Mutations in a nanobody designed against an Acetobacteraceae aspartyl-tRNA synthetase

The starting design was a 122-residue nanobody that sat with its CDR3 loop against an aspartyl-tRNA synthetase from Acetobacteraceae, possibly a single domain of the enzyme. All structures and binding outcomes here came from computational prediction, not from experiment.

Target sequence: MPAPAPAEPPPPPIGPVTQLPLPRFASLRAEEVNLRAGPGTRYPIEWTYQRRDLPVQIVREFELWRRIKDMEGTEGWVHQSNLTGRRNLVVTGEERVLRRRPEESGAVVARLQPGVLGRIRLCATGETWCEVQVGEHRGWLRRGDFFGAMPGEEVK

Starting design: QVQLAESGGGLVQAGGSLRLSCAASGRTFKLYFMGWFRQAPGKERDFVAGINWGDGGFYYADSVKGRFTITRDNYKNTLYLQMDSLKPEDTAVYYCKGTVLSPFGFMSKEVWGQGTLVTVSS

A model of the two together, with the target as the first chain:
Amino acid sequence: MPAPAPAEPPPPPIGPVTQLPLPRFASLRAEEVNLRAGPGTRYPIEWTYQRRDLPVQIVREFELWRRIKDMEGTEGWVHQSNLTGRRNLVVTGEERVLRRRPEESGAVVARLQPGVLGRIRLCATGETWCEVQVGEHRGWLRRGDFFGAMPGEEVK
Amino acid sequence: QVQLAESGGGLVQAGGSLRLSCAASGRTFKLYFMGWFRQAPGKERDFVAGINWGDGGFYYADSVKGRFTITRDNYKNTLYLQMDSLKPEDTAVYYCKGTVLSPFGFMSKEVWGQGTLVTVSS
């Protein structure tokens, strides 16, 4: 018997290859990663990424290939070996303030330009602030200040 | 998408001159390299001249040094190739190539134009 349609949006898709949620964040594992028009080496390269550790969203899976979406909205296919589960961030928009405490009044640790990469140390479920590491600096950033975590997502 | 459009090709007598243009257009991008390549019938595509935005350098193949001059117009994102003292062996389809970066420099791609034919008659 078919189930009735839910009153709210359907749950997020699950990756058919990995059984992991889609979309989900991952990071680039290599210095150079070819972004292809399709899931295979026979498809033309549209771009080549030049930044290890760059966060990307995996939005589809097919065999050994993953369709990813980056901070600028560019989508394409990469081989799964070019991805790692490590959780990183990239600062977005404008200059952002890394703070010593998870509050607007927290002392300034550093000022971060858009495009700067860092590591996510912790995002608690539903919290606005995440603890991060950028270079030698550890502190707190708002989820809205970076690309690298889903809204409300717990990152440990 | 970034597109390159060549113009200025044609038929010219040996010893004559032509000026090729390559205009870059499209979404937000940074130019890293632009240059000219040529392919004569039955031959491989050979480098002619180019500009590297990173170091500001101008580069020429030995076969064209002293005869060809590459310049740029940053307002129009346009590369020019002034070809003087043309020889029949300069006959080829001339292609513009660009290497562009995404706005944050995280991605690069190579883009080619459609080509413009230069014929040098004796």

Both chains were numbered sequentially, without an antibody numbering scheme. The binder's F104 and F106 rested on a largely nonpolar target patch around M71 and G115, while its residues 107 to 109 ran alongside the target strand bearing W47 and T48. Each mutant was made from the best design so far and compared with it.

The first mutant was F106R. The phenylalanine had packed against target R51, L54, M71, V90, G115 and L117, with a backbone hydrogen bond to Q50. The predicted binding verdict was strongly unfavorable. No reliable pose emerged, plausibly because a positive charge suited this greasy patch poorly.

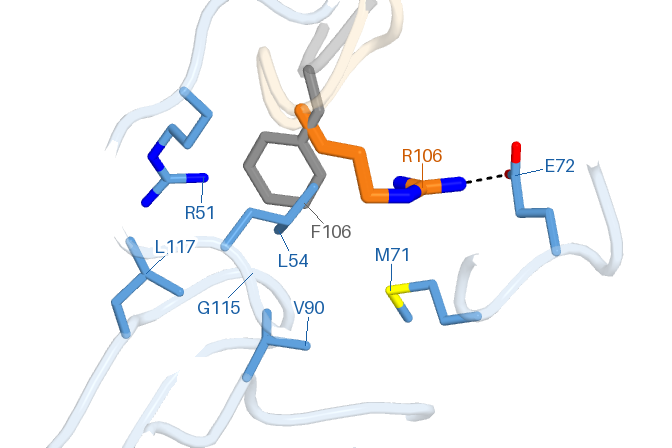
F106R near target R51, L54, M71 and L117, with the old side chain gray, the new one orange and target residues blue. Here and below, any dashes link polar atoms that lie close in one sampled model; the description keeps to bonds found in a majority of the models.

S102R replaced a small CDR3 residue lying against target W47. Its effect was to lower predicted affinity sharply. The binder could not be placed with confidence, perhaps because arginine needed more room.

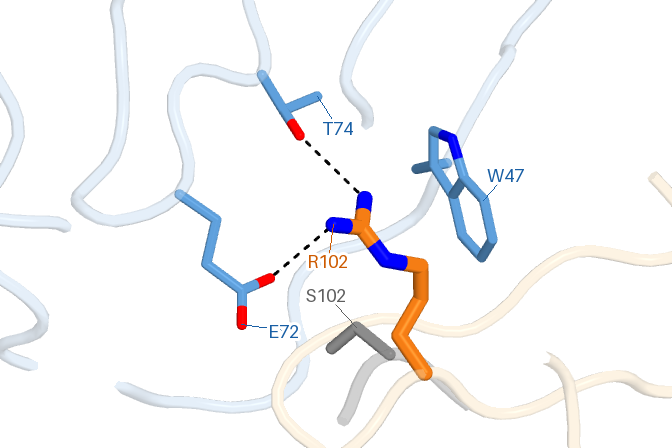
S102R with target W47, E72 and T74.

S102M put an uncharged side chain at the same site beside target W47. Introducing it greatly decreased predicted affinity. The pose was again uncertain, which pointed to size rather than charge as the shared problem.

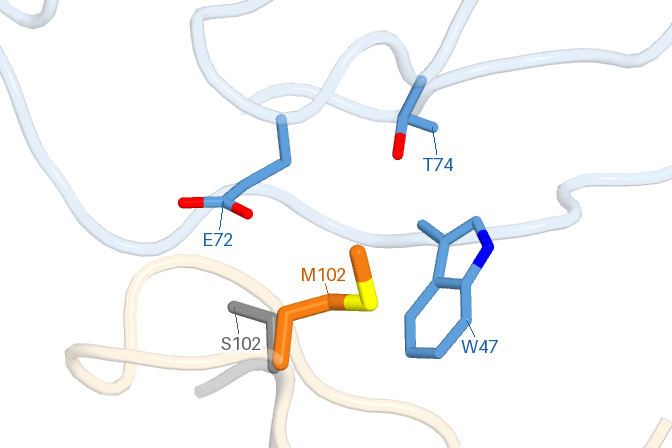
S102M with target W47, E72 and T74.

S108Y changed a serine that hydrogen-bonded to target Q50 and paired with the backbone of T48. For this variant, predicted binding improved. Tyrosine kept the backbone pairing, packed against T48 and Q50, and hydrogen-bonded to target E32, while the backbone of binder G105 gained a bond to Q50. The ring probably covered surface that serine could not reach. S108Y was carried forward.

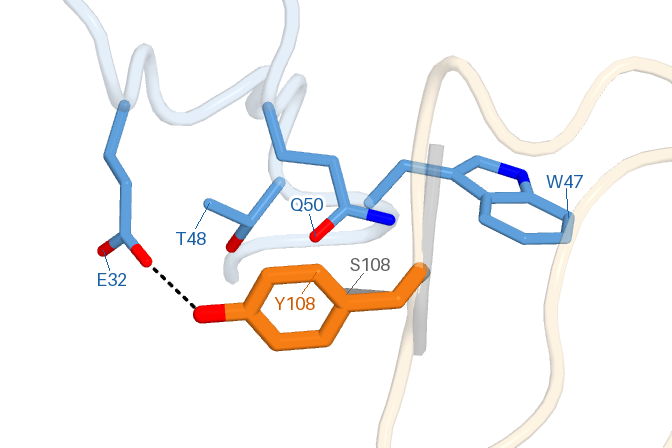
S108Y with target E32, W47, T48 and Q50.

T28G removed a CDR1 side chain that had no stable contact with the target. Modelled binding improved after this mutation. Glycine made no lasting contact either, although binder V100 now packed against target W47. Any benefit was presumably indirect, and T28G was retained.

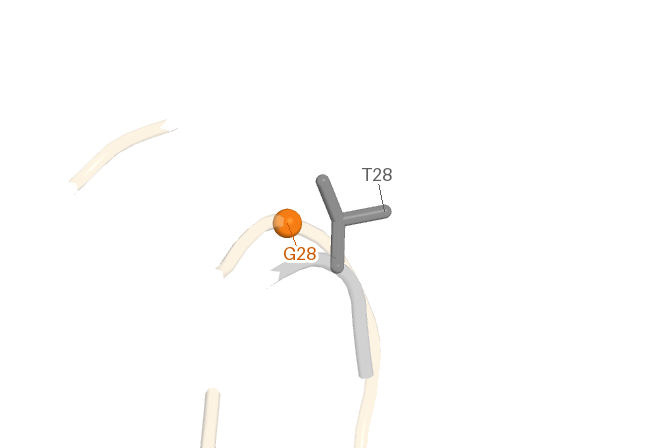
T28G, with no target residue close enough to be drawn.

L101V/S102D/F106V altered a leucine that grazed target W47 and Q50, the serine against W47, and the phenylalanine on the nonpolar patch. Recognition of the target was expected to deteriorate severely. No dependable pose was found. Lost aromatic packing or an aspartate near target E72 could have been responsible, but the mutations were not separated.

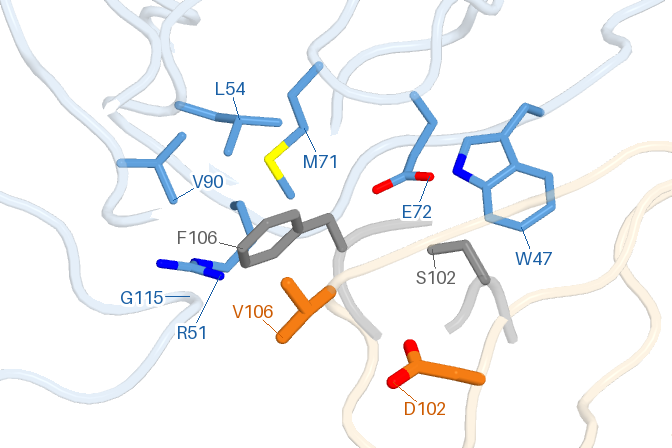
F106V and S102D with target residues including W47, L54, M71 and E72.

F29Y/G105S/M107K combined a CDR1 mutation with two in CDR3. Binder F29 had no persistent target contact, G105 bonded to target Q50 through its backbone, and M107 packed against target W47, Y49 and T74. The predicted verdict was favorable. Y29 stayed clear of the target and S105 kept the backbone bond. K107 preserved the packing while adding salt bridges to target D70 and E72 and a hydrogen bond to T74. Target E72 also gained hydrogen bonds from binder S102 and the F104 backbone, and packing from F106. Charge pairing was a plausible contributor, though this mutant alone could not apportion credit. All three mutations were carried forward.

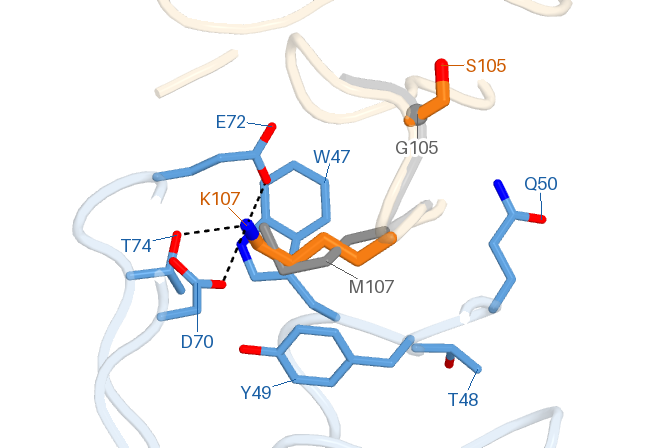
M107K and G105S with target residues including W47, Q50, D70, E72 and T74.

F106L put an aliphatic side chain in place of the ring spanning the target patch from R51 to L117. The effect was a steep fall in predicted affinity. Leucine kept only the backbone bond to target Q50 and packing against R51, and neighboring loop contacts shifted. Hydrophobicity alone was apparently insufficient without the ring's breadth.

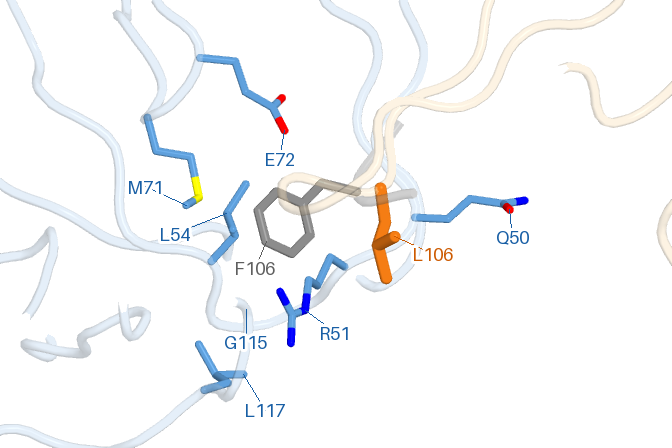
F106L with target residues including R51, L54, M71 and L117.

S105G/Y108S/K109I reverted two positions and changed a third. Binder S105 had bonded to target Q50, Y108 had packed against T48 and Q50, and K109 against E46 and W47. Introducing these mutations greatly decreased predicted affinity. G105 lost the Q50 bond, S108 traded ring packing for a hydrogen bond to Q50, and I109 packed much as lysine had. Losing the tyrosine probably contributed, given the earlier S108Y result.

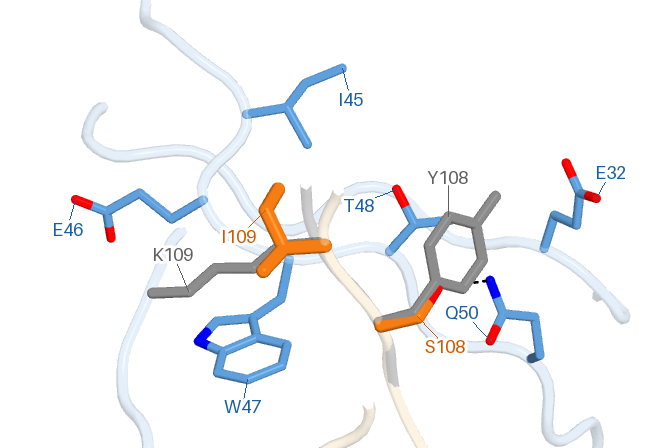
Y108S and K109I with target residues including E46, W47, T48 and Q50.

Y108W enlarged the ring lying against target T48 and Q50. For this variant, modelled binding deteriorated sharply. Tryptophan kept those contacts, but binder S102 lost target W47, F104 lost its packing on E72, and S105 exchanged its Q50 bond for contacts with Y49 and L54. The larger ring may have displaced the loop.

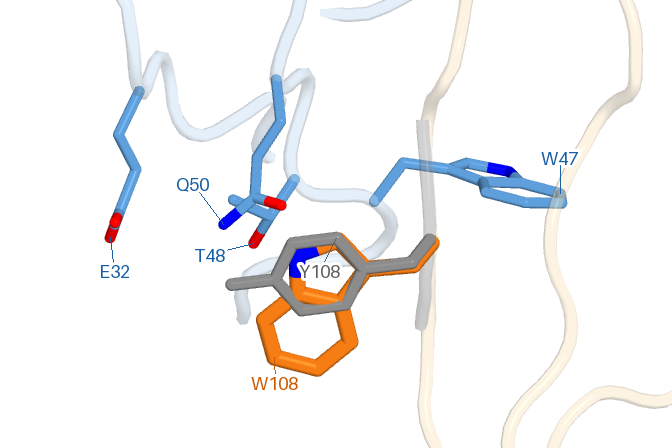
Y108W with target E32, W47, T48 and Q50.

Y108F removed only the hydroxyl from the same ring on target T48 and Q50. Predicted binding was much weaker afterward. Local packing persisted, but binder V100 left target W47, and the backbone bonds from F104 to E72 and from S105 to Q50 disappeared, with S105 bonding to E72 instead. The hydroxyl seemed to matter, but the contacts did not show why, since its bond to target E32 was already absent from the best design so far.

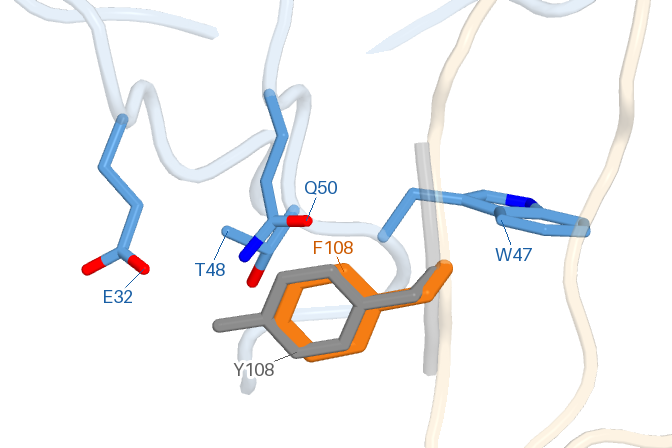
Y108F with target E32, W47, T48 and Q50.

S105L changed a residue whose contact was a backbone hydrogen bond to target Q50. Recognition of the target was expected to deteriorate. The bond survived, so the contacts left the decline unexplained, although leucine added nonpolar bulk without finding a partner.

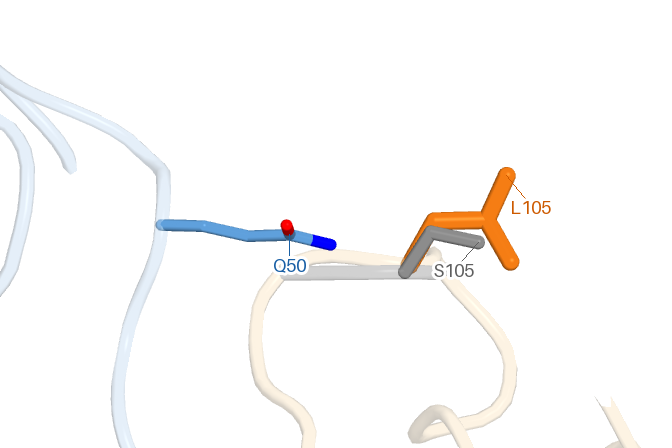
S105L with target Q50.

P103R/F104K/K107L replaced a proline that brushed target E72, a ring packed against M71, E72, P114 and G115, and the lysine paired with D70 and E72. The predicted verdict was strongly unfavorable. No credible pose remained. Loop rigidity, aromatic packing and charge pairing may all have suffered.

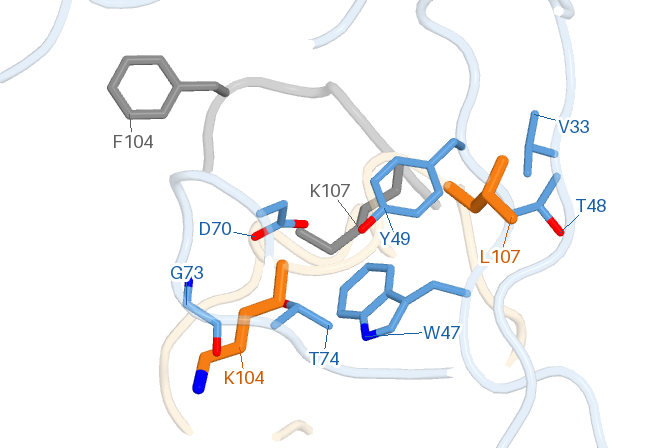
K107L and F104K laid onto the earlier design's pose, with target residues including W47, Y49, D70 and T74.

K107L alone removed the charge facing target D70 and E72. Its effect was to lower predicted affinity, though less than the triple mutation had. Leucine still packed against target W47, Y49 and T74 but lost the salt bridges and the hydrogen bond, and binder F106 lost target G115. This supported a contribution from the lysine's charged tip.

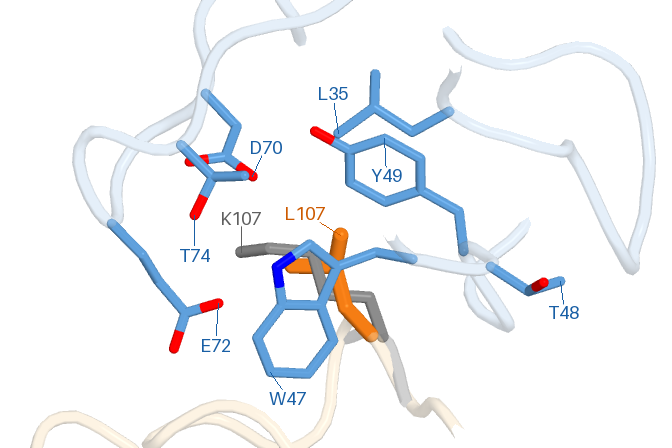
K107L with target residues including W47, Y49, D70, E72 and T74.

K107I replaced the same salt-bridging lysine with a β-branched residue. Introducing it greatly decreased predicted affinity, and no trustworthy pose was obtained. Because methionine and leucine had both allowed a pose, branching next to the backbone probably compounded the loss of charge.

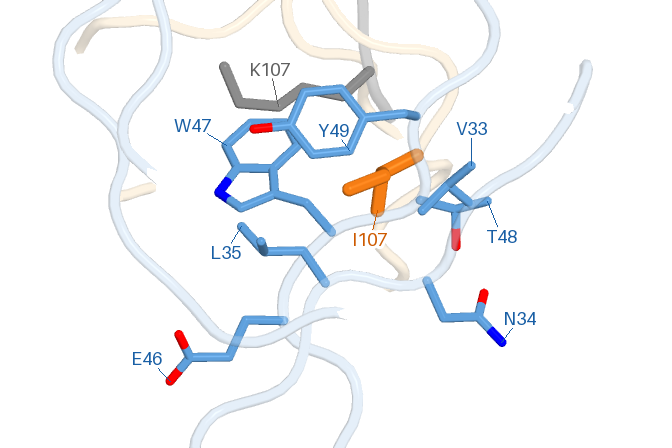
K107I laid onto the earlier design's pose, with target residues including L35, W47, T48 and Y49.

F104I exchanged the ring that lay against target M71, E72, P114 and G115. For this variant, computed binding deteriorated sharply. Isoleucine touched only E72, binder S105 switched from target Q50 to D70 and E72, and binder V100 and F106 lost some packing. The shorter side chain apparently could not span the patch or steady the loop.

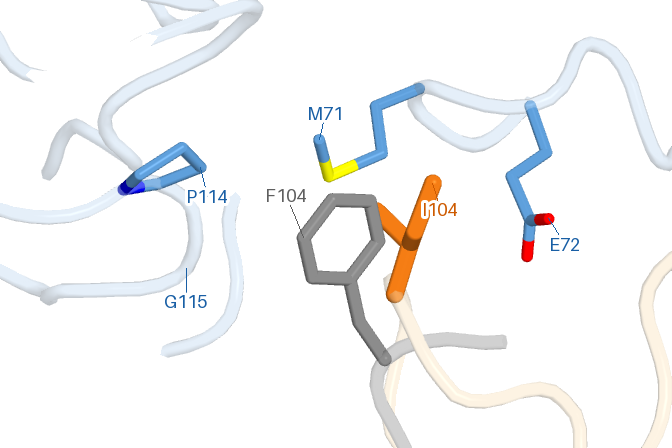
F104I with target M71, E72, P114 and G115.

V100N made a polar residue of the valine packed against target W47. Predicted binding was much weaker after this mutation. Asparagine made only marginal contact with W47, and binder F106 lost target E72. An amide was probably a poor partner for the tryptophan's nonpolar surface.

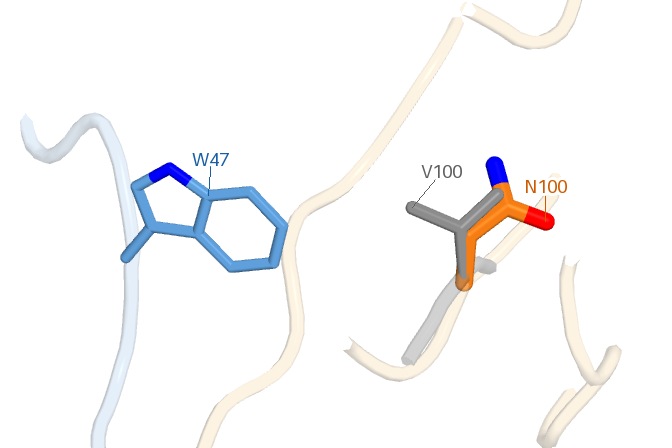
V100N with target W47.

The best design overall was T28G/F29Y/G105S/M107K/S108Y. It had a confidently modelled interface and was predicted to bind far better than the starting design.

Final design: QVQLAESGGGLVQAGGSLRLSCAASGRGYKLYFMGWFRQAPGKERDFVAGINWGDGGFYYADSVKGRFTITRDNYKNTLYLQMDSLKPEDTAVYYCKGTVLSPFSFKYKEVWGQGTLVTVSS

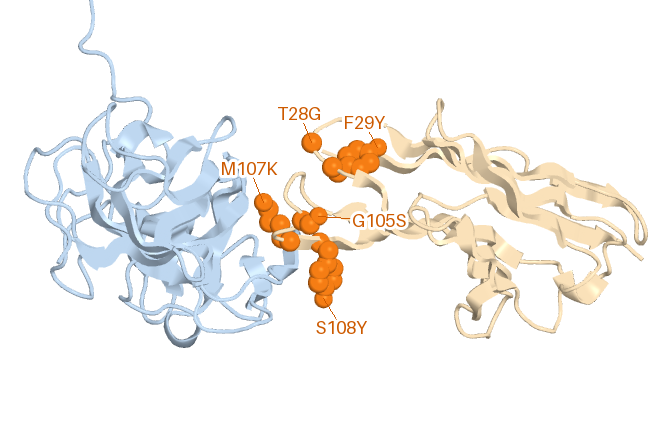
The final complex, with the target pale blue, the binder pale orange and side chains that differ from the start as orange spheres.

Overall, the predictions favored an interface carried by CDR3. Phenylalanines at binder positions 104 and 106 covered the target patch formed by L54, M71, V90, P114, G115 and L117. Lysine suited position 107, where its chain lay against target W47 and Y49 and its charge met D70 and E72. Position 108 favored tyrosine, packed against target T48 and Q50 and paired with the T48 backbone. Target W47 was best served by a nonpolar valine at binder position 100 and a small serine at 102, and serine was preferred to leucine at 105. The predictions argued against aliphatic or charged replacements for the phenylalanines, bulk at 102, an amide at 100, loss of charge or β-branching at 107, and even close aromatic relatives of tyrosine at 108.